Redesigning a nanobody against a Rieske iron-sulfur subunit

The target is the Rieske iron-sulfur subunit of the cytochrome bc1 complex from Actinomycetota.

Target sequence: MGMSALANFWPKLRGGFGADVDAGAVTDLQAQTVSADGSVTPVFVPEARAYVVPAPAQLSDQFEGMPVAAGGLMALFQRCVHLGCRVPWCATSVGFECPCHGSKYNSIGEYFGGPAPRNLDRFAVEVVGDRFIIKTGTILETPRAQQMSVNYPQGPSCIGAVEAH

Starting nanobody, numbered sequentially along the chain: QVQLQESGGGLVQAGGSLRLTCALSERIYSLAGMGWFRQPPGKEREFVASLGQYFGRTHYTDSVKGRFTISRDNAENTLYLQMNSLKTEDTAVYYCAAALKKLGTKAEDYDYWGQGTQVTVSS

Co-folded model of the target and the binder:
């Protein structure tokens, strides 16, 4: 029986869906995600199951009116939208590469290869004071990008072939 | 092929202002950023300013700090250089440039270049 809220045998985990997560100071996240020479490195926030990534100043029209960026930052849900594998960052291709079936996404999670039916999902975000807030109760799904906001030369893939196994 | 086109140069008296514009022929998705260089008469091309792809990060050469402002208009796909309090030593051909991999102060860091626009500051 799905007991009423707060039953002890239904534990509520920190960083579950519905909880806002304070991911840190915006300026700290900006410094961590983009080095002085412009290199991109996501910051993983376990409480939100999210990568914090830098967003370019100009986003494609698919994001218009959506609360996908704040303080130049986005929060991407770590799950591959194909079959739910966790998707690691690949520094050499500057993107996310799912090892299960080879889905590939750019640095802001826009789909560019493999079987995933859409972009990585992302959380609504906001800046409150100097803090970057990931609103895990609001997941934003976007279709495969027809016009990508990020498109830069790719280096070598971390997983090689589309089908790893 | 991406092309960069500068405009807004001209003749101006010392103490005056100009705004240079760099229009891109198509949307550039630079990974690192964009910048301005200048080549004074008889001298090598030198760094003026850069604007990073993220967070509005800017860098200026010391001689222009507080007088020049680099900015971008995302809707117009355009980079600007606002030049105030111009001095005769600011006389140069000004070039717009874009960096794909590494944003720096050296010309070899930049992958795409405009043709240049002349700025002449008279005393």
């Amino acid at each position: 029986m799905g007991m009423s809220a707060l039953a002890n045998f239904w534990p509520k985990l920190r960083g579950g869906f519905g909880a806002d997560v304070d991911a840190g100071a915006v300026t700290d996240l900006q410094a961590q995600t983009v080095s002085a020479d412009g290199s991109v490195t996501p910051v993983f926030v376990p409480e939100a199951r999210a990568y914090v990534v830098p967003a370019p100043a100009q986003l494609s029209d698919q994001f218009e009116g959506m609360p996908v960026a704040a303080g130049g930052l986005m929060a991407l849900f770590q799950r591959c939208v194909h079959l739910g594998c966790r998707v690691p960052w690949c520094a050499t291709s500057v993107g996310f590469e799912c090892p299960c079936h080879g889905s590939k996404y750019n640095s802001i999670g826009e789909y560019f290869g493999g079987p995933a039916p859409r972009n990585l999902d992302r959380f609504a975000v906001e800046v409150v004071g100097d803090r970057f807030i990931i609103k895990t109760g609001t997941i934003l799904e976007t279709p495969r990008a027809q016009q990508m906001s990020v498109n830069y030369p790719q280096g070598p893939s971390c997983i090689g072939a589309v089908e790893a196994h | 092929q991406v092309q960069l086109q500068e405009s807004g140069g001209g003749l101006v008296q010392a103490g005056g202002s100009l705004r240079l514009t760099c229009a891109l022929s198509e949307r550039i998705y630079s990974l690192a950023g964009m910048g301005w260089f200048r080549q004074p008469p008889g001298k090598e091309r030198e760094f003026v300013a850069s604007l990073g792809q993220y967070f509005g990060r800017t860098h200026y050469t010391d001689s222009v700090k507080g007088r020049f402002t680099i900015s971008r208009d995302n809707a117009e796909n355009t980079l600007y250089l606002q030049m105030n309090s111009l001095k005769t030593e600011d006389t140069a051909v000004y070039y717009c440039a874009a960096a794909l991999k590494k944003l720096g102060t050296k010309a070899e860091d930049y992958d795409y270049w405009g043709q240049g626009t002349q700025v002449t500051v008279s005393s």

All structures here are predictions, and whether a swap helps binding, harms it or leaves it alone is computed, not measured.

Step 1 makes the swaps Tyr29Ser, Leu31Ile and Lys102Gly in the nanobody, and the result is a large predicted loss. In the starting design, Tyr29 of the CDR1 loop rests against the target's Ser149 and Asn151, and Leu31 against its Tyr152, while Lys102 in CDR3 only grazes its Asp37. The variant cannot be placed reliably on the target, so lost CDR1 packing is only a possible cause. The starting design remains the running best.

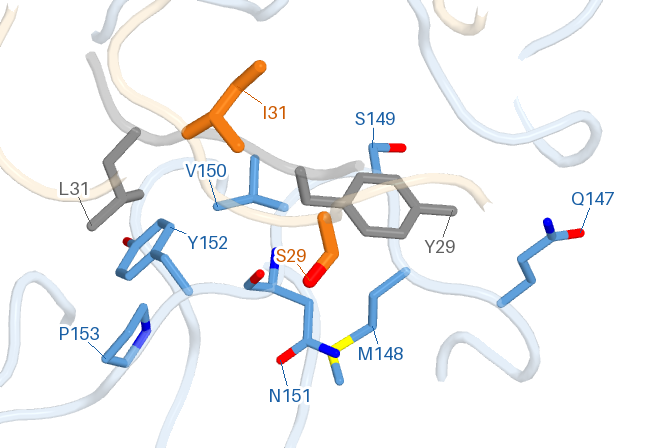
Tyr29Ser and Leu31Ile, overlaid on the earlier pose near target Ser149, Asn151 and Tyr152, with old side chains gray, new ones orange and target residues blue. These views use one predicted model apiece and draw its polar contacts as dashes; the text follows the consensus of the predictions, so the two can differ.

Step 2 tries Arg27Phe, Leu31Gln and Arg57Tyr, which make the nanobody far less likely to bind, by the model. Arg27 in CDR1 lies against target Gln58, and Arg57 in CDR2 hydrogen-bonds to the target backbone at Gln30, Val34 and Ser35. Arginine can donate hydrogen bonds to several carbonyls at once, which tyrosine cannot. That may be part of why no dependable pose emerges.

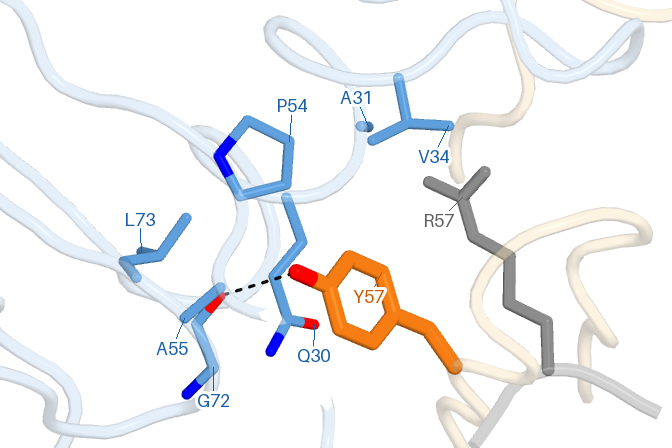
Arg57Tyr beside target Gln30, Ala31 and Val34.

Step 3, again from the starting design, combines Ala32Pro, Tyr54Thr and Phe55Glu and is far inferior by the score. Ala32 hardly reaches the target, but the two CDR2 rings cover a largely hydrophobic patch: Tyr54 meets target Val34, Val40, Pro54, Ala55 and Pro56, and Phe55 meets target Gln30, Val34, Pro54, Gly72 and Leu73. A small polar residue and a charged one probably suit this surface poorly, though there is no trustworthy complex to inspect.

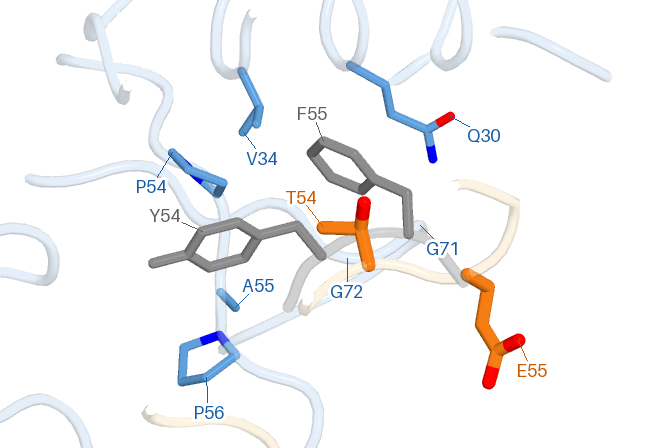
Tyr54Thr and Phe55Glu, overlaid on the earlier pose near target Val34, Pro54 and Pro56.

Step 4 introduces Phe55Lys, Arg57Trp and Lys101Glu, and this variant is expected to be a much weaker binder. Its position on the target is uncertain. Lys101 in CDR3 only brushes target Asp37, so the likelier causes are a charge on the hydrophobic patch and the removal of arginine's hydrogen bonds.

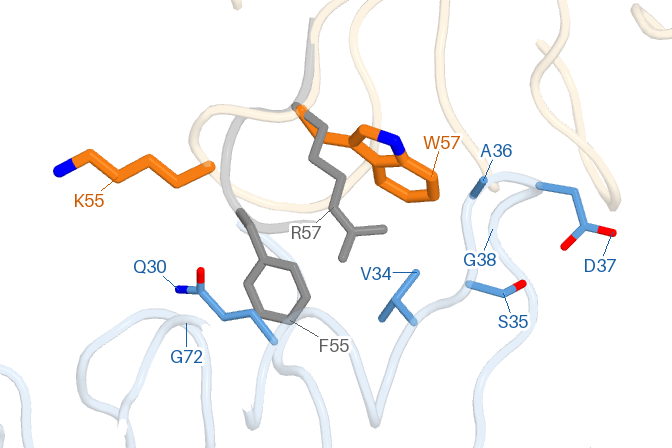
Arg57Trp and Phe55Lys, overlaid on the earlier pose near target Gln30, Val34 and Ser35.

In step 5, Gln53Leu, Phe55Tyr and Lys101Leu bring a large predicted loss. Gln53 and Lys101 make only glancing contact, with target Pro56 and Asp37 respectively. Tyrosine keeps the ring at position 55 but adds a hydroxyl that may be hard to bury near target Leu73. Without a reliable pose, any of the three swaps could be responsible.

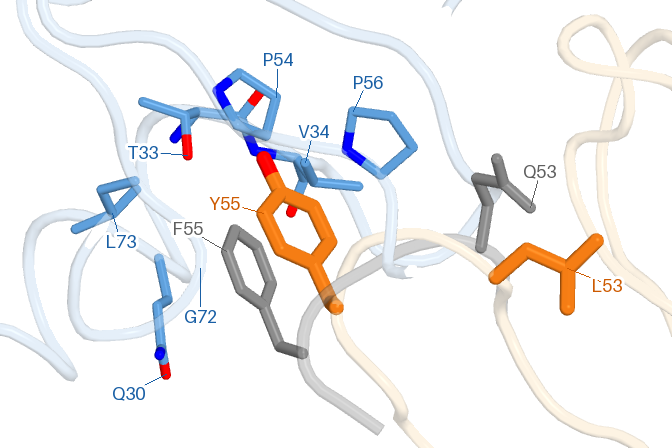
Phe55Tyr and Gln53Leu, overlaid on the earlier pose near target Val34, Pro56 and Leu73.

Step 6 makes Tyr29Trp, Phe55Met and Arg57Glu, and the design is far inferior by the score. No convincing complex is found. Methionine is hydrophobic but lacks the flat face of Phe55, and glutamate puts hydrogen-bond acceptors where Arg57 offers donors to the target backbone. Either mismatch could contribute.

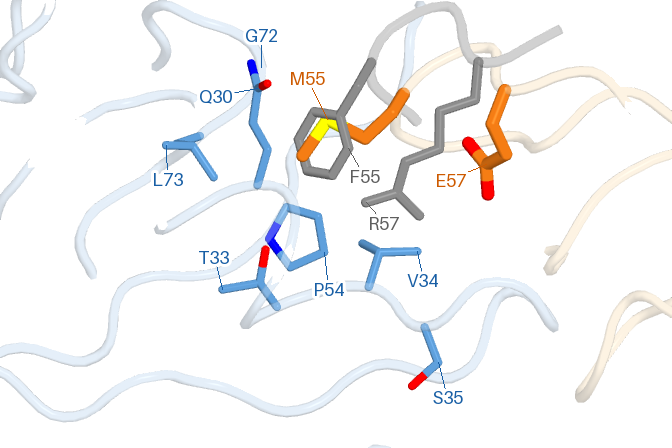
Phe55Met and Arg57Glu with target Gln30, Val34, Ser35 and Leu73.

Step 7 tries Tyr29Phe, Lys102Gly and Ala107Glu, and predicted binding is about unchanged. Phe29 gives up the tyrosine's contacts with target Ser149 and Asn151, Gly102 skims target Asp37 and Gly38, and position 107 stays clear of the interface. Meanwhile, Leu31 gains packing against target Pro56 and Val150, and Lys101 against target Val94. The original Tyr29 contacts thus seem dispensable, or at least replaceable. The starting design is still the running best.

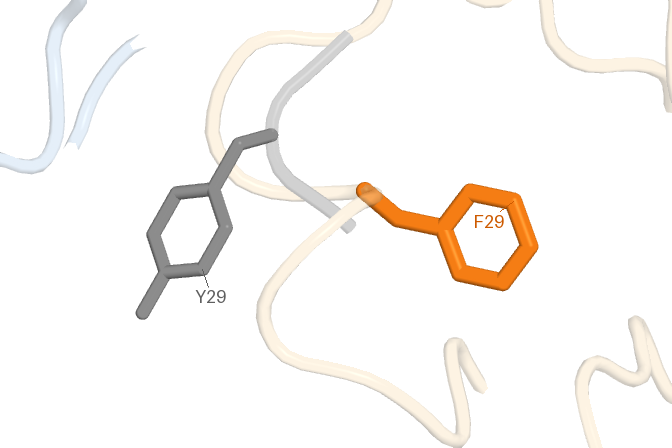
Tyr29Phe, with the earlier nanobody overlaid on the new pose and no target residue near enough to draw.

With Leu31Phe, Phe55Ile and Arg57Ala, step 8 is much less likely to bind, by the model. Alanine cannot make the side-chain hydrogen bonds of Arg57, and branched isoleucine may fit poorly where a flat ring meets target Val34 and Pro54. Both are inferences, since the variant's placement is unresolved.

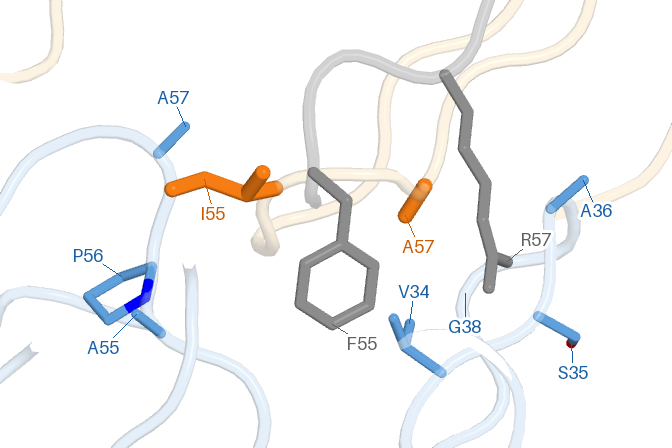
Phe55Ile and Arg57Ala with target Val34, Ser35 and Pro56.

Step 9 combines Tyr29His, Phe55Asn and Arg57Thr for a large predicted loss. Here too the pose is unreliable. Asparagine is probably too small and polar for the surface under Phe55, and threonine too short to reach the target backbone as Arg57 does.

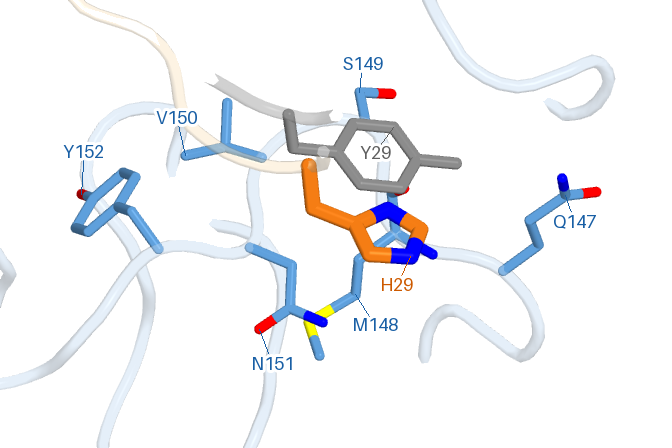
Tyr29His, overlaid on the earlier pose near target Ser149 and Asn151.

Step 10 introduces Leu31Glu, Tyr54Asn and Leu103Met, and a much weaker binder is expected. Leu103 in CDR3 bonds backbone to backbone with target Asp37, which methionine could in principle also do. Suspicion therefore falls more on the polar replacements facing target Tyr152 and the patch around target Val40, although no firm pose supports this.

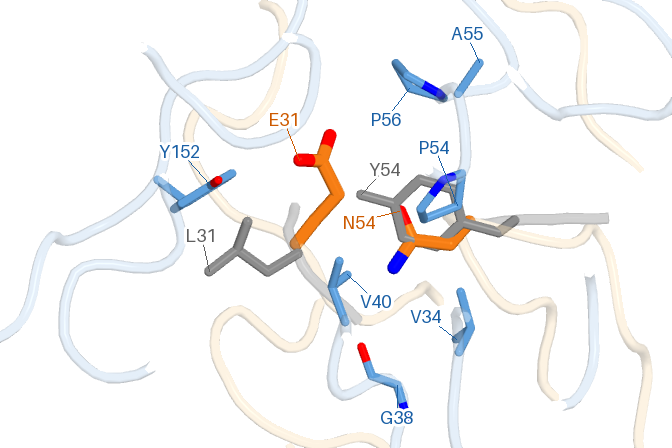
Tyr54Asn and Leu31Glu, overlaid on the earlier pose near target Val40, Pro56 and Tyr152.

Step 11 makes Tyr54Trp, Arg57Asn and Leu100Val and is far inferior by the score. Leu100 in CDR3 scarcely meets target Pro153. Tryptophan keeps an aromatic surface at position 54 but is bulkier, and asparagine lacks the reach and charge of Arg57, so the CDR2 swaps are the more plausible causes. The variant finds no credible placement, and the starting design stays.

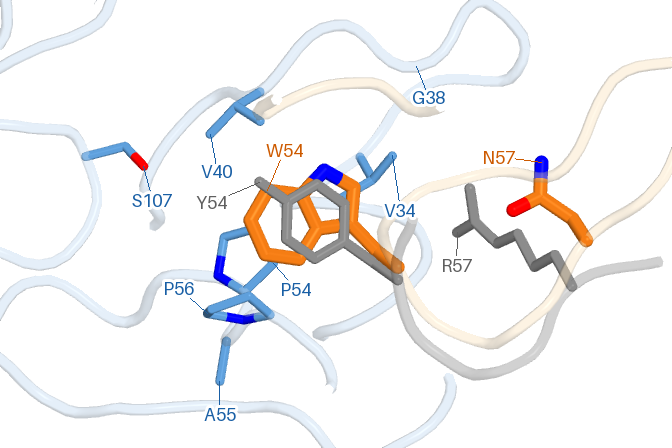
Tyr54Trp and Arg57Asn with target Val34, Val40 and Pro54.

Step 12 tries Ser30Met, Gly33Ala and Leu100Asn, and the result is a predicted gain. Ser30 in CDR1 has no lasting contact, whereas Met30 lies along target Met148, Val150 and Asn151. Ala33 stays off the target, and Asn100 just brushes its Asn151. The nanobody also shifts: Arg27 forms a salt bridge with target Asp61, Tyr29 settles against target Gln58 and Gln147, and Leu103 loses its backbone bond to target Asp37. A long, flexible, nonpolar side chain reaching unused hydrophobic surface is an appealing explanation, but the swaps are not tested separately. All three are carried forward in the new running best.

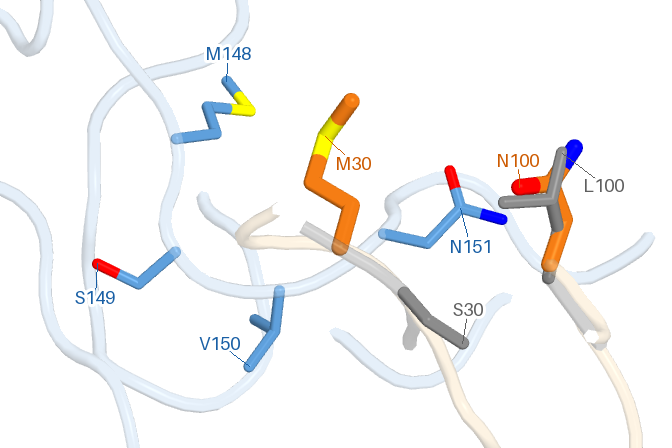
Ser30Met and Leu100Asn near target Met148, Val150 and Asn151, with the earlier nanobody overlaid on the new pose.

Step 13 adds Arg27Lys, Tyr29Phe and Arg57His to that design, leaving it far less likely to bind, by the model. The pose moves. Lys27 keeps the positive charge but holds neither Gln58 nor Asp61 of the target, and His57 makes no stable contact. Phe29 retains target Gln58 but trades target Leu59, Ser60 and Gln147 for Ser149. These sites may need arginine's length and broad, hydrogen-bonding tip. The swaps are dropped.

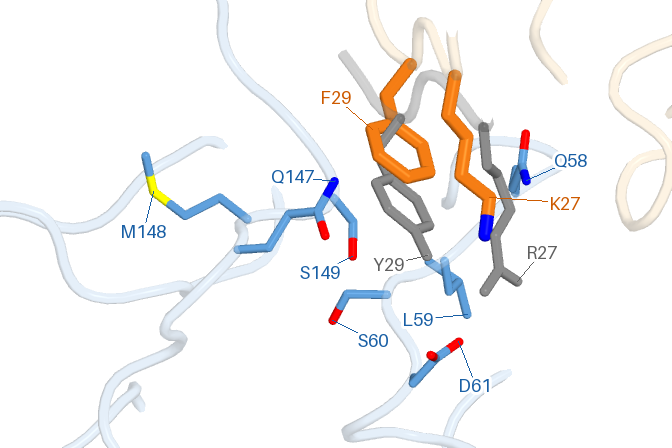
Tyr29Phe and Arg27Lys with target Gln58, Asp61 and Ser149.

Step 14 combines Ile28Val, Ala32Ser and Lys102Gly and is superior by the score. Val28 grazes target Gln58 just as isoleucine does, and positions 32 and 102 have no persistent contact before or after. The contacts do not explain this result. The variant becomes the running best, with these swaps joining those of step 12.

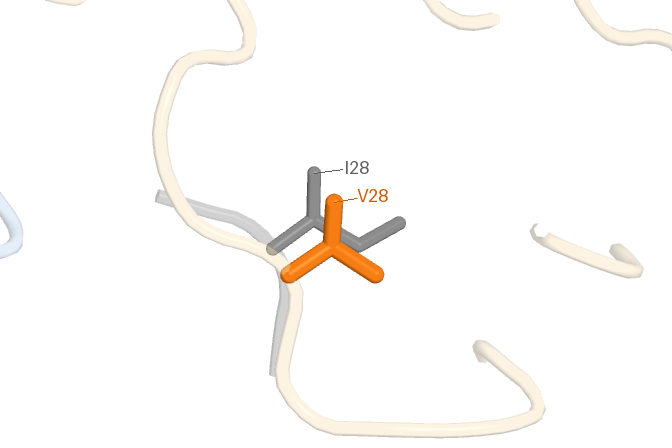
Ile28Val, with no target residue near enough to draw.

In step 15, Tyr54Phe, Phe55His and Asn100Tyr give a large predicted loss. Both new CDR2 rings touch the same target residues as the old ones, and Tyr100 lightly meets target Asn151 and Pro153. Elsewhere, Lys101 gains packing with target Pro153, but Arg27 loses its salt bridge and Tyr29 leaves target Leu59 and Ser60. Those losses may matter, as may placing polar histidine on a hydrophobic surface: keeping the same neighbours need not mean suiting them equally well. The running best is unchanged.

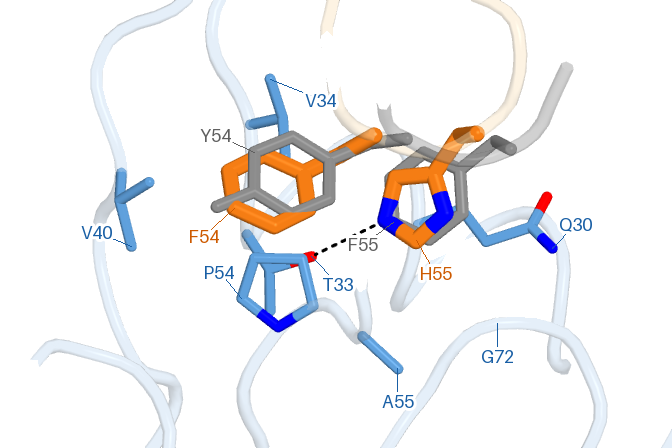
Tyr54Phe and Phe55His with target Gln30, Val34, Val40 and Pro54.

Step 16 makes Tyr29Arg, Tyr54Trp and Arg57Lys, and the variant is expected to be a much weaker binder. In a shifted pose, Trp54 keeps the tyrosine's partners and adds target Val150, but Arg29 only skims target Gln147 and Lys57 loses hold of the target. The Arg27 salt bridge also goes, as do the packing and backbone hydrogen bond that Met30 makes with target Ser149 in the running best. Positive charge alone appears insufficient at position 57. None of these swaps is kept.

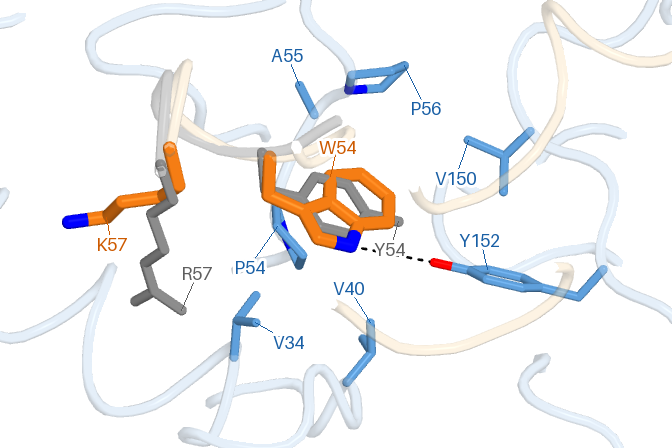
Tyr54Trp and Arg57Lys with target Val34, Val40, Pro56 and Val150.

Step 17 introduces Arg27Val, Tyr29Gly and Met30Val and is far inferior by the score. Val27 no longer reaches target Gln58 or Asp61, and Gly29 exchanges the tyrosine's packing for a faint touch on target Asn151. Val30 still meets target Ser149 and Val150 and hydrogen-bonds through its backbone to target Asn151, but loses target Met148. Shortening these side chains together probably strips CDR1 of too much contact, and the variant is set aside.

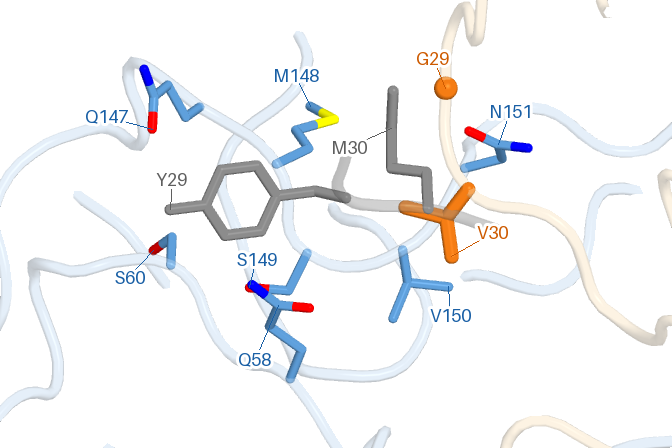
Met30Val and Tyr29Gly with target Gln58, Met148, Val150 and Asn151.

Step 18 tries Arg27Val, Tyr29Leu and Phe55Thr, and the nanobody is much less likely to bind, by the model. The swaps remove the charge that pairs with target Asp61, the ring beside target Gln58 and the ring against target Leu73. No reliable pose remains, plausibly because CDR1 and CDR2 are disturbed at once.

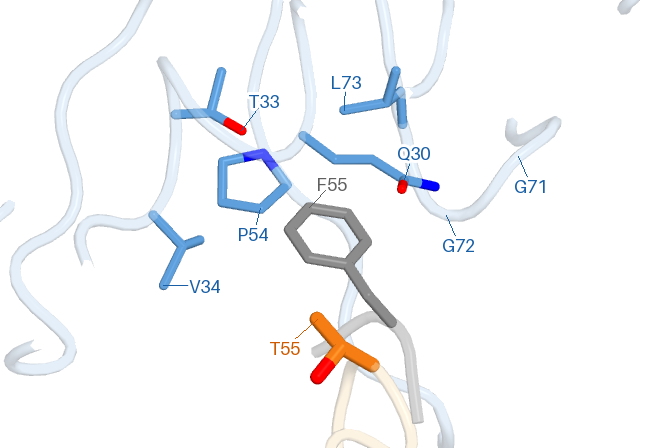
Phe55Thr, overlaid on the earlier pose near target Val34, Pro54 and Leu73.

The best design overall is that of step 14, carrying Ile28Val, Ser30Met, Ala32Ser, Gly33Ala, Leu100Asn and Lys102Gly. It is expected to be a much stronger binder than the starting nanobody, though confidence in its modelled interface is moderate.

Final sequence: QVQLQESGGGLVQAGGSLRLTCALSERVYMLSAMGWFRQPPGKEREFVASLGQYFGRTHYTDSVKGRFTISRDNAENTLYLQMNSLKTEDTAVYYCAAANKGLGTKAEDYDYWGQGTQVTVSS

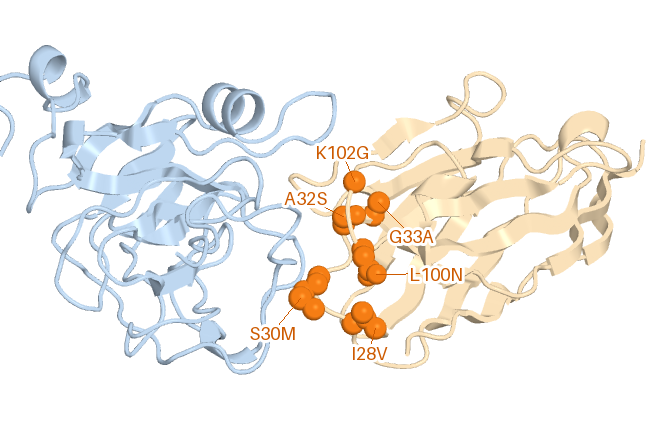
The whole final complex, with the target pale blue, the nanobody pale orange and side chains that differ from the start as orange spheres.

Against this target, the predictions favor a CDR2 with Tyr54 and Phe55 on the hydrophobic patch around target Val34 and Pro54, and Arg57 bonding to the target backbone at Gln30, Val34 and Ser35. In CDR1 they favor Arg27 paired with target Asp61, Tyr29 against target Gln58 to Ser60 and Gln147, and a long nonpolar side chain, Met30, along target Met148 to Asn151. In support, Gln53 rests on target Pro56 and bonds backbone to backbone with target Ala57, framework Arg72 and Asn74 engage target Gln58, and Leu103 lies against target Asp37 and Gly38.

The predictions argue against small, polar or charged replacements for the CDR2 rings, against shortening the contacting side chains of CDR1 together, and against treating lysine as a stand-in for arginine. Every variant that alters nanobody position 27, 31, 54, 55 or 57 shows a large predicted loss, even when that swap is conservative, although each carries other swaps too. The favored route keeps those residues and varies nearby loop positions that make little or no contact.